# A two-helix minibinder against high-potential iron-sulfur protein

We start with a 68-residue minibinder that lays two helices against its target, high-potential iron-sulfur protein. Every structure and outcome here is computed, so statements about binding describe the predicted interface and rest on no experiment.

Target: MANQSRRKFMRHSLLGMAALPLGMGILSQRAFAQSLPPLDPTTPQAKGLNYVKVAEEAAGHPAYTAGEHCANCMFFLEANNGCSLFPANSVEVNGWCQTWVQKA

Starting design: SPALEKRMRDLLEMSAGLEAIEVAILRMARRAESSGRSPDSLKRALANLYVNMDKAQADIAETARALQ

Co-folded model of the target and the binder:
């Protein structure tokens, strides 16, 4: 299992160069507004979890039960409509994905 | 064949993304245990994720054969 993770380090090399332009003090580390860009359902990662912006679009999916939404999911972050599984994005409160877990 | 090459790239990105999500859920499960909370719902989320990871690997293998 660990060997599969090694193959993606080439992408880290390419991404590492994107941080250069604005040296000192960039990212006053969280001083900016905390709104997150909406998760795009067409990205491979979102597709891999069958993410949909409207939960009823998942009707017929074996993992879906009516009433499941991002807003009542354990991973949902109310402060910014975020999701712990997609930390760079917000999610639709009425959306759904296959790793939905009831909020405790 | 260009369509198959794109499908392979998309599948590899999907697989890498699902691996990152696996790491995140495992981290949360360890935090739940250390806080005295049950990790059972997080383990169920992992089981659902592994179904998708297995499907992605099967699709990768199928697409690789088609590219031969």
């Amino acid at each position: 299992m660990a060997n599969q993770s090694r193959r993606k380090f080439m992408r880290h090399s390419l991404l590492g160069m994107a941080a250069l332009p604005l040296g000192m003090g960039i990212l006053s580390q969280r001083a900016f507004a905390q709104s997150l860009p909406p998760l795009d359902p067409t990205t491979p990662q979102a597709k891999g979890l069958n993410y949909v912006k409207v939960a009823e679009e998942a009707a017929g999916h074996p993992a879906y039960t009516a009433g499941e939404h991002c807003a009542n999911c354990m991973f949902f972050l109310e402060a910014n409509n975020g999701c712990s599984l997609f930390p760079a994005n917000s999610v639709e409160v009425n959306g759904w994905c296959q790793t939905w877990v009831q909020k405790a | 064949s260009p369509a198959l090459e794109k499908r392979m790239r998309d599948l590899l990105e999907m697989s890498a993304g699902l691996e990152a999500i696996e790491v995140a859920i495992l981290r949360m499960a360890r935090r739940a245990e250390s806080s005295g909370r049950s990790p059972d719902s997080l383990k169920r989320a992992l089981a659902n994720l592994y179904v998708n990871m297995d499907k992605a690997q099967a699709d990768i293998a199928e697409t690789a054969r088609a590219l031969q």

On binder helix 1, E13, M14 and L18 follow a helical stretch of the target containing P44, G48 and L49. Binder I21 spans target Q45, L49 and the loop residues L85 and F86, while binder I25 meets target L85 and binder M28 meets target F75. On helix 2, binder L42 rests against target M74 and F75, binder A45 touches target T99, and binder N52 hydrogen-bonds to target Q98 and the backbone of target G48.

This design is our first reference. Each round changes the reference, and a variant that outscores it takes its place.

## Round 1: L18Q+I21V+Q57R

With L18Q+I21V+Q57R, predicted affinity is lower, and the reference stays. The variant cannot be placed reliably, so we have only the old contacts to go on. Binder L18 covers target G48 and L49, binder I21 reaches into a largely hydrophobic patch, and binder Q57 has no consistent partner. Making the leucine polar and shortening the isoleucine plausibly weakens that packing, though we cannot separate the three changes.

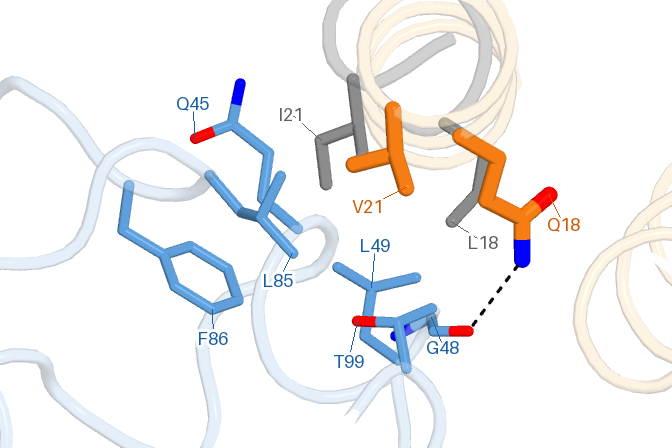
Binder L18Q and I21V near target Q45, G48, L49, L85 and F86, with old side chains gray, new ones orange and target residues blue. Dashes in these pictures mark polar contacts in a single prediction; only those that persist from model to model count as bonds in the text.

## Round 2: G17S

G17S scores far above the reference and replaces it. On helix 1, glycine only grazes target Q45, whereas serine sits against it. The binder shifts, and its M14 gains target K47. A small side chain may fill a gap here, and replacing flexible glycine may also steady the helix.

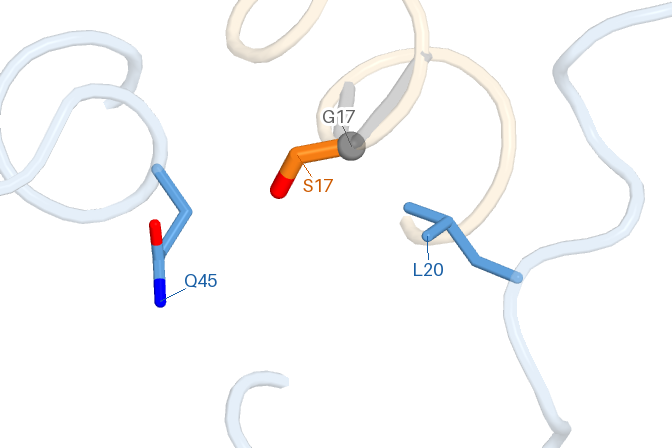
Binder G17S with target L20 and Q45, the old binder overlaid on the new pose.

## Round 3: N52S

The N52S variant is predicted to bind more tightly, so we carry it forward along with G17S. Like asparagine, serine at this helix 2 position hydrogen-bonds to target Q98 and the backbone of target G48. Since the pose shifts while those partners stay the same, the shorter side chain may let the same bonds form with a better fit.

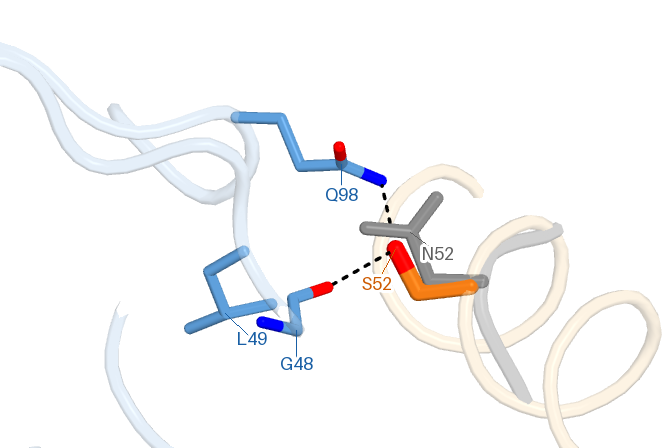
Binder N52S with target G48, L49 and Q98, the old binder overlaid on the new pose.

## Round 4: E13F

E13F is far inferior by the score. In the reference, this helix 1 glutamate lies against target P44 and hydrogen-bonds to target Q45. Phenylalanine touches target T43, P44 and K47, with the binder in a different pose. The ring cannot make that hydrogen bond, which may help align the helix, so we keep glutamate.

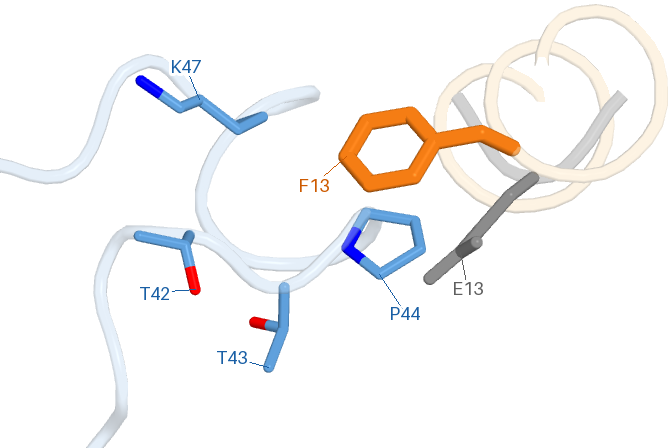
Binder E13F with target T43, P44 and K47, the old binder overlaid on the new pose.

## Round 5: E19W

E19W leaves predicted affinity about the same, and the reference holds. The pose shifts, but neither residue at this helix 1 position engages the target consistently, which may be why so large a ring is tolerated.

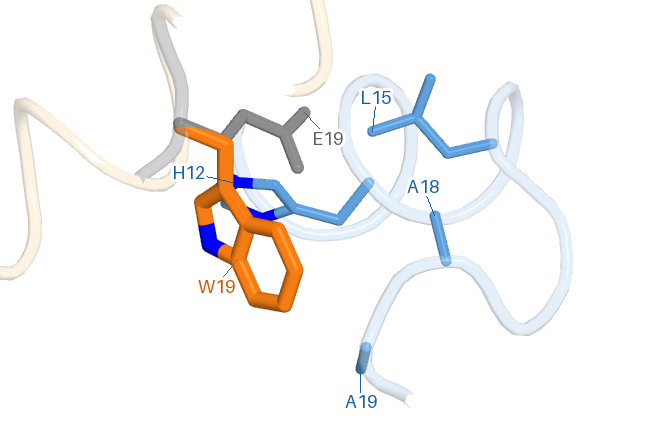
Binder E19W with target H12, L15, A18 and A19, the old binder overlaid on the new pose.

## Round 6: E19D

At the same position, E19D scores about level with the reference and is set aside. Aspartate keeps the negative charge on a shorter side chain and, like glutamate, finds no lasting target partner.

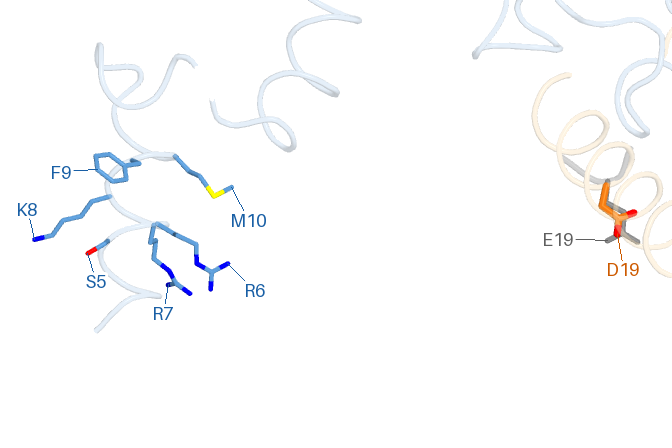
Binder E19D with target residues S5 through M10.

## Round 7: M14E+S17H+L42F

M14E+S17H+L42F is predicted to bind more weakly, and we keep the reference. Binder position 14 retains target P44 and G48 but loses K47. Binder H17 keeps target Q45, adds F86 and hydrogen-bonds to the target's L85 backbone. On helix 2, binder F42 keeps target M74 but trades F75 for V101.

As the pose shifts, binder M28 reaches target M74, binder R37 bonds to the backbone of target Q102, and binder R44 forms a salt bridge with target E68. Meanwhile binder E13, L18 and I21 lose target P44, G48 and F86, respectively. The new contacts apparently fail to repay the lost helix 1 packing, although no single change can be blamed.

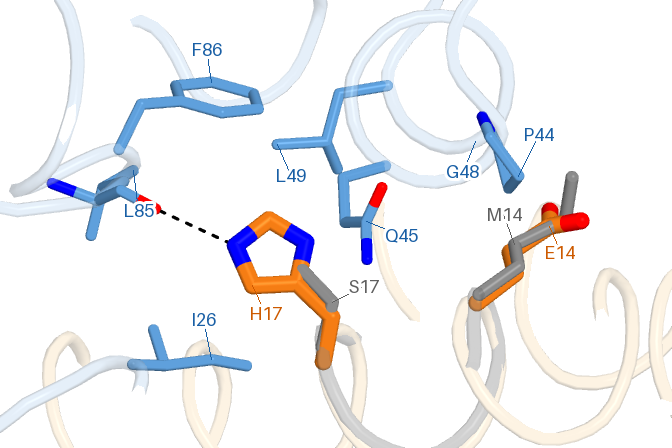
Binder M14E and S17H with target P44, Q45, G48, L85 and F86, the old binder overlaid on the new pose.

## Round 8: E19M

Predicted affinity is far lower with E19M, so glutamate stays. Where glutamate has no regular partner, methionine touches target L20, and the binder adopts a different pose. That contact might favor a poorer arrangement. Lost charge or added hydrophobicity alone cannot explain it, because tryptophan is tolerated here.

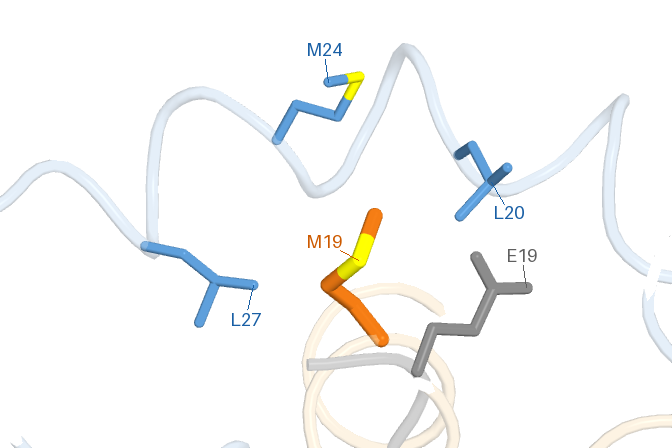
Binder E19M with target L20, M24 and L27, the old binder overlaid on the new pose.

## Round 9: A16K+E22L+D59E

A16K+E22L+D59E roughly ties with the reference and is not kept. Binder positions 16 and 22 on helix 1 and 59 on helix 2 make no persistent target contact before or after. The altered charges probably lie too far from the interface to matter.

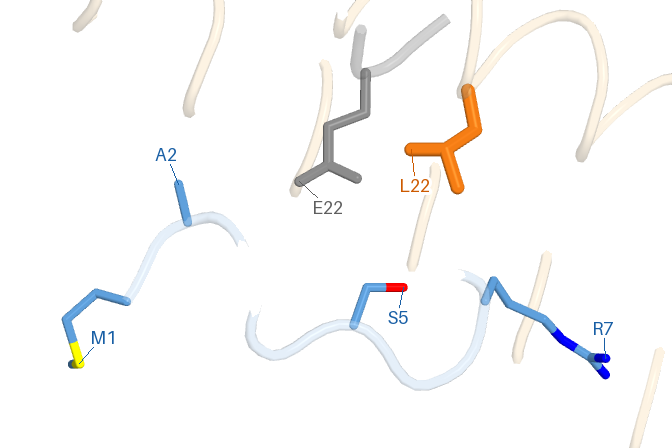
Binder E22L with target M1, A2, S5 and R7.

## Round 10: A16E

With A16E, the score hardly moves, and alanine stays. Neither side chain holds on to the target. Taken with the lysine in round 9, this suggests that binder position 16 accepts either charge.

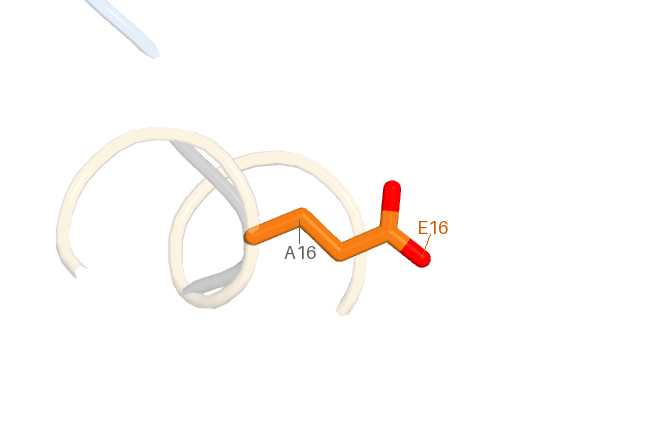
Binder A16E, the old binder overlaid on the new pose, with no target residue near enough to draw.

## Round 11: M53R

M53R scores far below the reference and is dropped. Neither methionine nor arginine at this helix 2 position contacts the target consistently, yet the pose is different. The contacts do not explain the loss; perhaps methionine supports the binder's own structure.

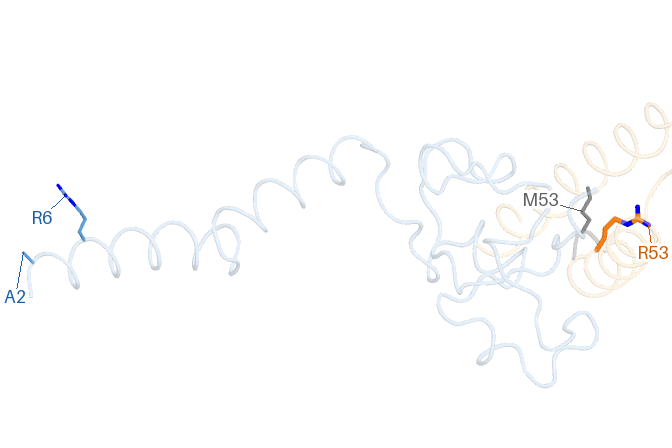
Binder M53R with target A2 and R6.

## Round 12: E13N+E19W+M53Q

The combination E13N+E19W+M53Q is predicted to bind far more weakly, leaving the reference in place. In a different pose, binder N13 touches target Q45 but lacks glutamate's hydrogen bond to it and its contact with target P44. Binder positions 19 and 53 remain without stable partners. E19W alone is neutral, so suspicion falls on the other two changes, which we cannot tell apart.

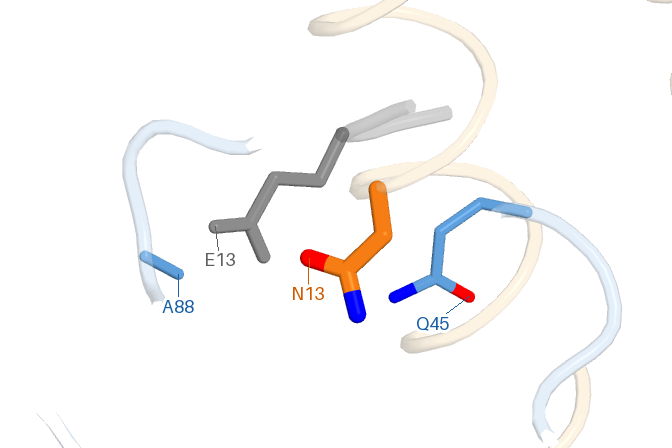
Binder E13N with target Q45 and A88, the old binder overlaid on the new pose.

## Round 13: I25V

I25V is comparable to the reference by the score, so isoleucine remains. The smaller valine on helix 1 keeps target L85 but loses F75. With a shift in pose, binder L42 leaves target M74 and F75, while binder M28 gains target M74. Binder S41 also meets target W100 and bonds to the backbone of target Q102. These gains and losses may simply cancel.

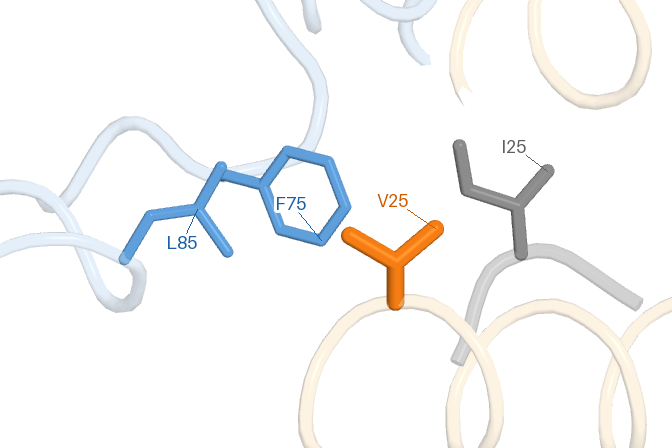
Binder I25V with target F75 and L85.

## Round 14: N48H

Predicted affinity is essentially unchanged by N48H, and we keep asparagine. On helix 2, both residues lie against target Q98, hydrogen-bonding to it through their own backbone and also bonding to its backbone. Histidine adds a contact with target A63 to no evident benefit, so the shared hold on target Q98 may be what counts.

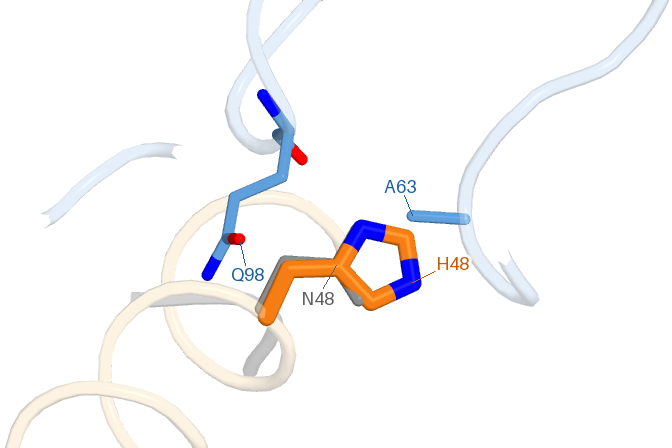
Binder N48H with target A63 and Q98.

## Round 15: A24I+M28E+Q57M

A24I+M28E+Q57M is superior by the score, and all three changes enter the reference. On helix 1, binder I24 settles against target L85, which alanine only brushes. Binder E28 keeps just a trace of methionine's contact with target F75, and binder position 57 still has no regular partner.

The pose shifts, bringing binder L49 onto target T99, while binder I21, I25 and L42 lose target F86, L85 and F75, respectively. Hydrophobic cover of target L85 by the new isoleucine is a plausible source of the gain, but no variant isolates it.

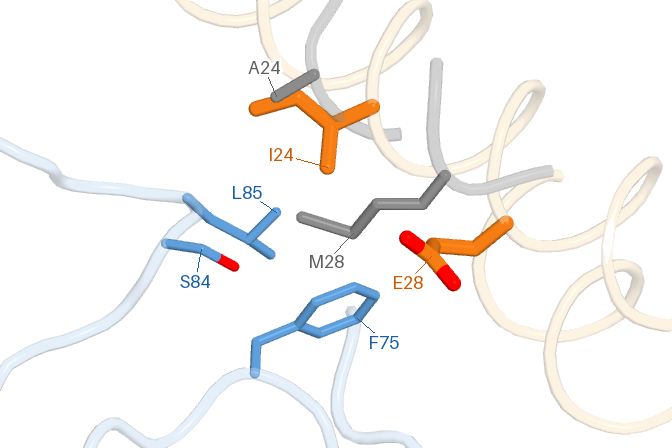
Binder A24I and M28E with target F75, S84 and L85.

## Round 16: S15L

S15L scores on a par with the reference and is not carried forward. Neither serine nor leucine at this helix 1 position keeps in touch with the target, so the extra hydrophobic surface seems to go unused.

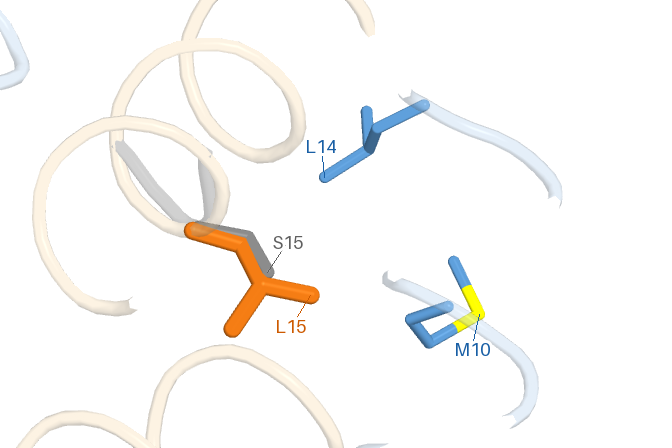
Binder S15L with target M10 and L14, the old binder overlaid on the new pose.

## What the predictions favor

The best design in this series comes from round 15 and carries G17S+A24I+M28E+N52S+Q57M. It scores far above the start, and its interface is predicted with confidence.

Final design: SPALEKRMRDLLEMSASLEAIEVIILREARRAESSGRSPDSLKRALANLYVSMDKAMADIAETARALQ

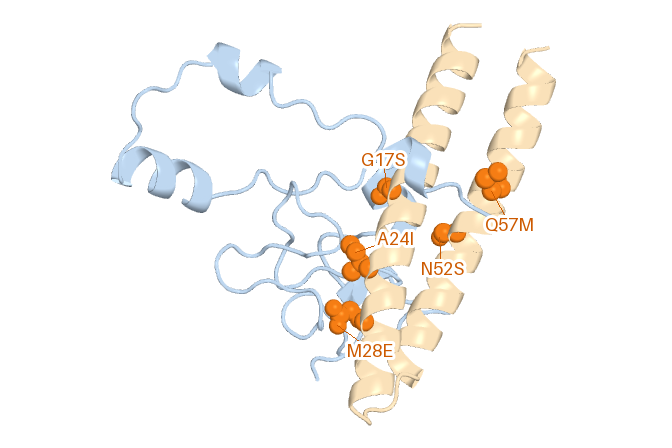
The whole final complex, with the target pale blue, the binder pale orange and side chains that differ from the start as orange spheres.

So what does this target want? Along binder helix 1, the predictions favor a hydrophobic stripe: M14 and L18 against the target helix around G48, then binder I21, I24 and I25 across target L49, L85, F75 and T99. Beside that stripe, they favor serine over glycine at binder position 17, facing target Q45, and glutamate at 13, which joins binder D10 against target P44.

On helix 2, they favor compact hydrogen-bonding residues: binder N48, or equally histidine, at target Q98, and binder S52 linking target Q98 and G48. Binder L42, A45 and L49 add nonpolar contacts with target M74, V101 and T99.

The predictions argue against replacing binder E13 or M53, even though the latter has no consistent target contact. They also disfavor methionine at binder position 19, where glutamate forms a salt bridge with target R7 in the final model. More tentatively, since the evidence comes from combined changes, they discourage polar residues at binder positions 14 and 18 and a shorter side chain at 21.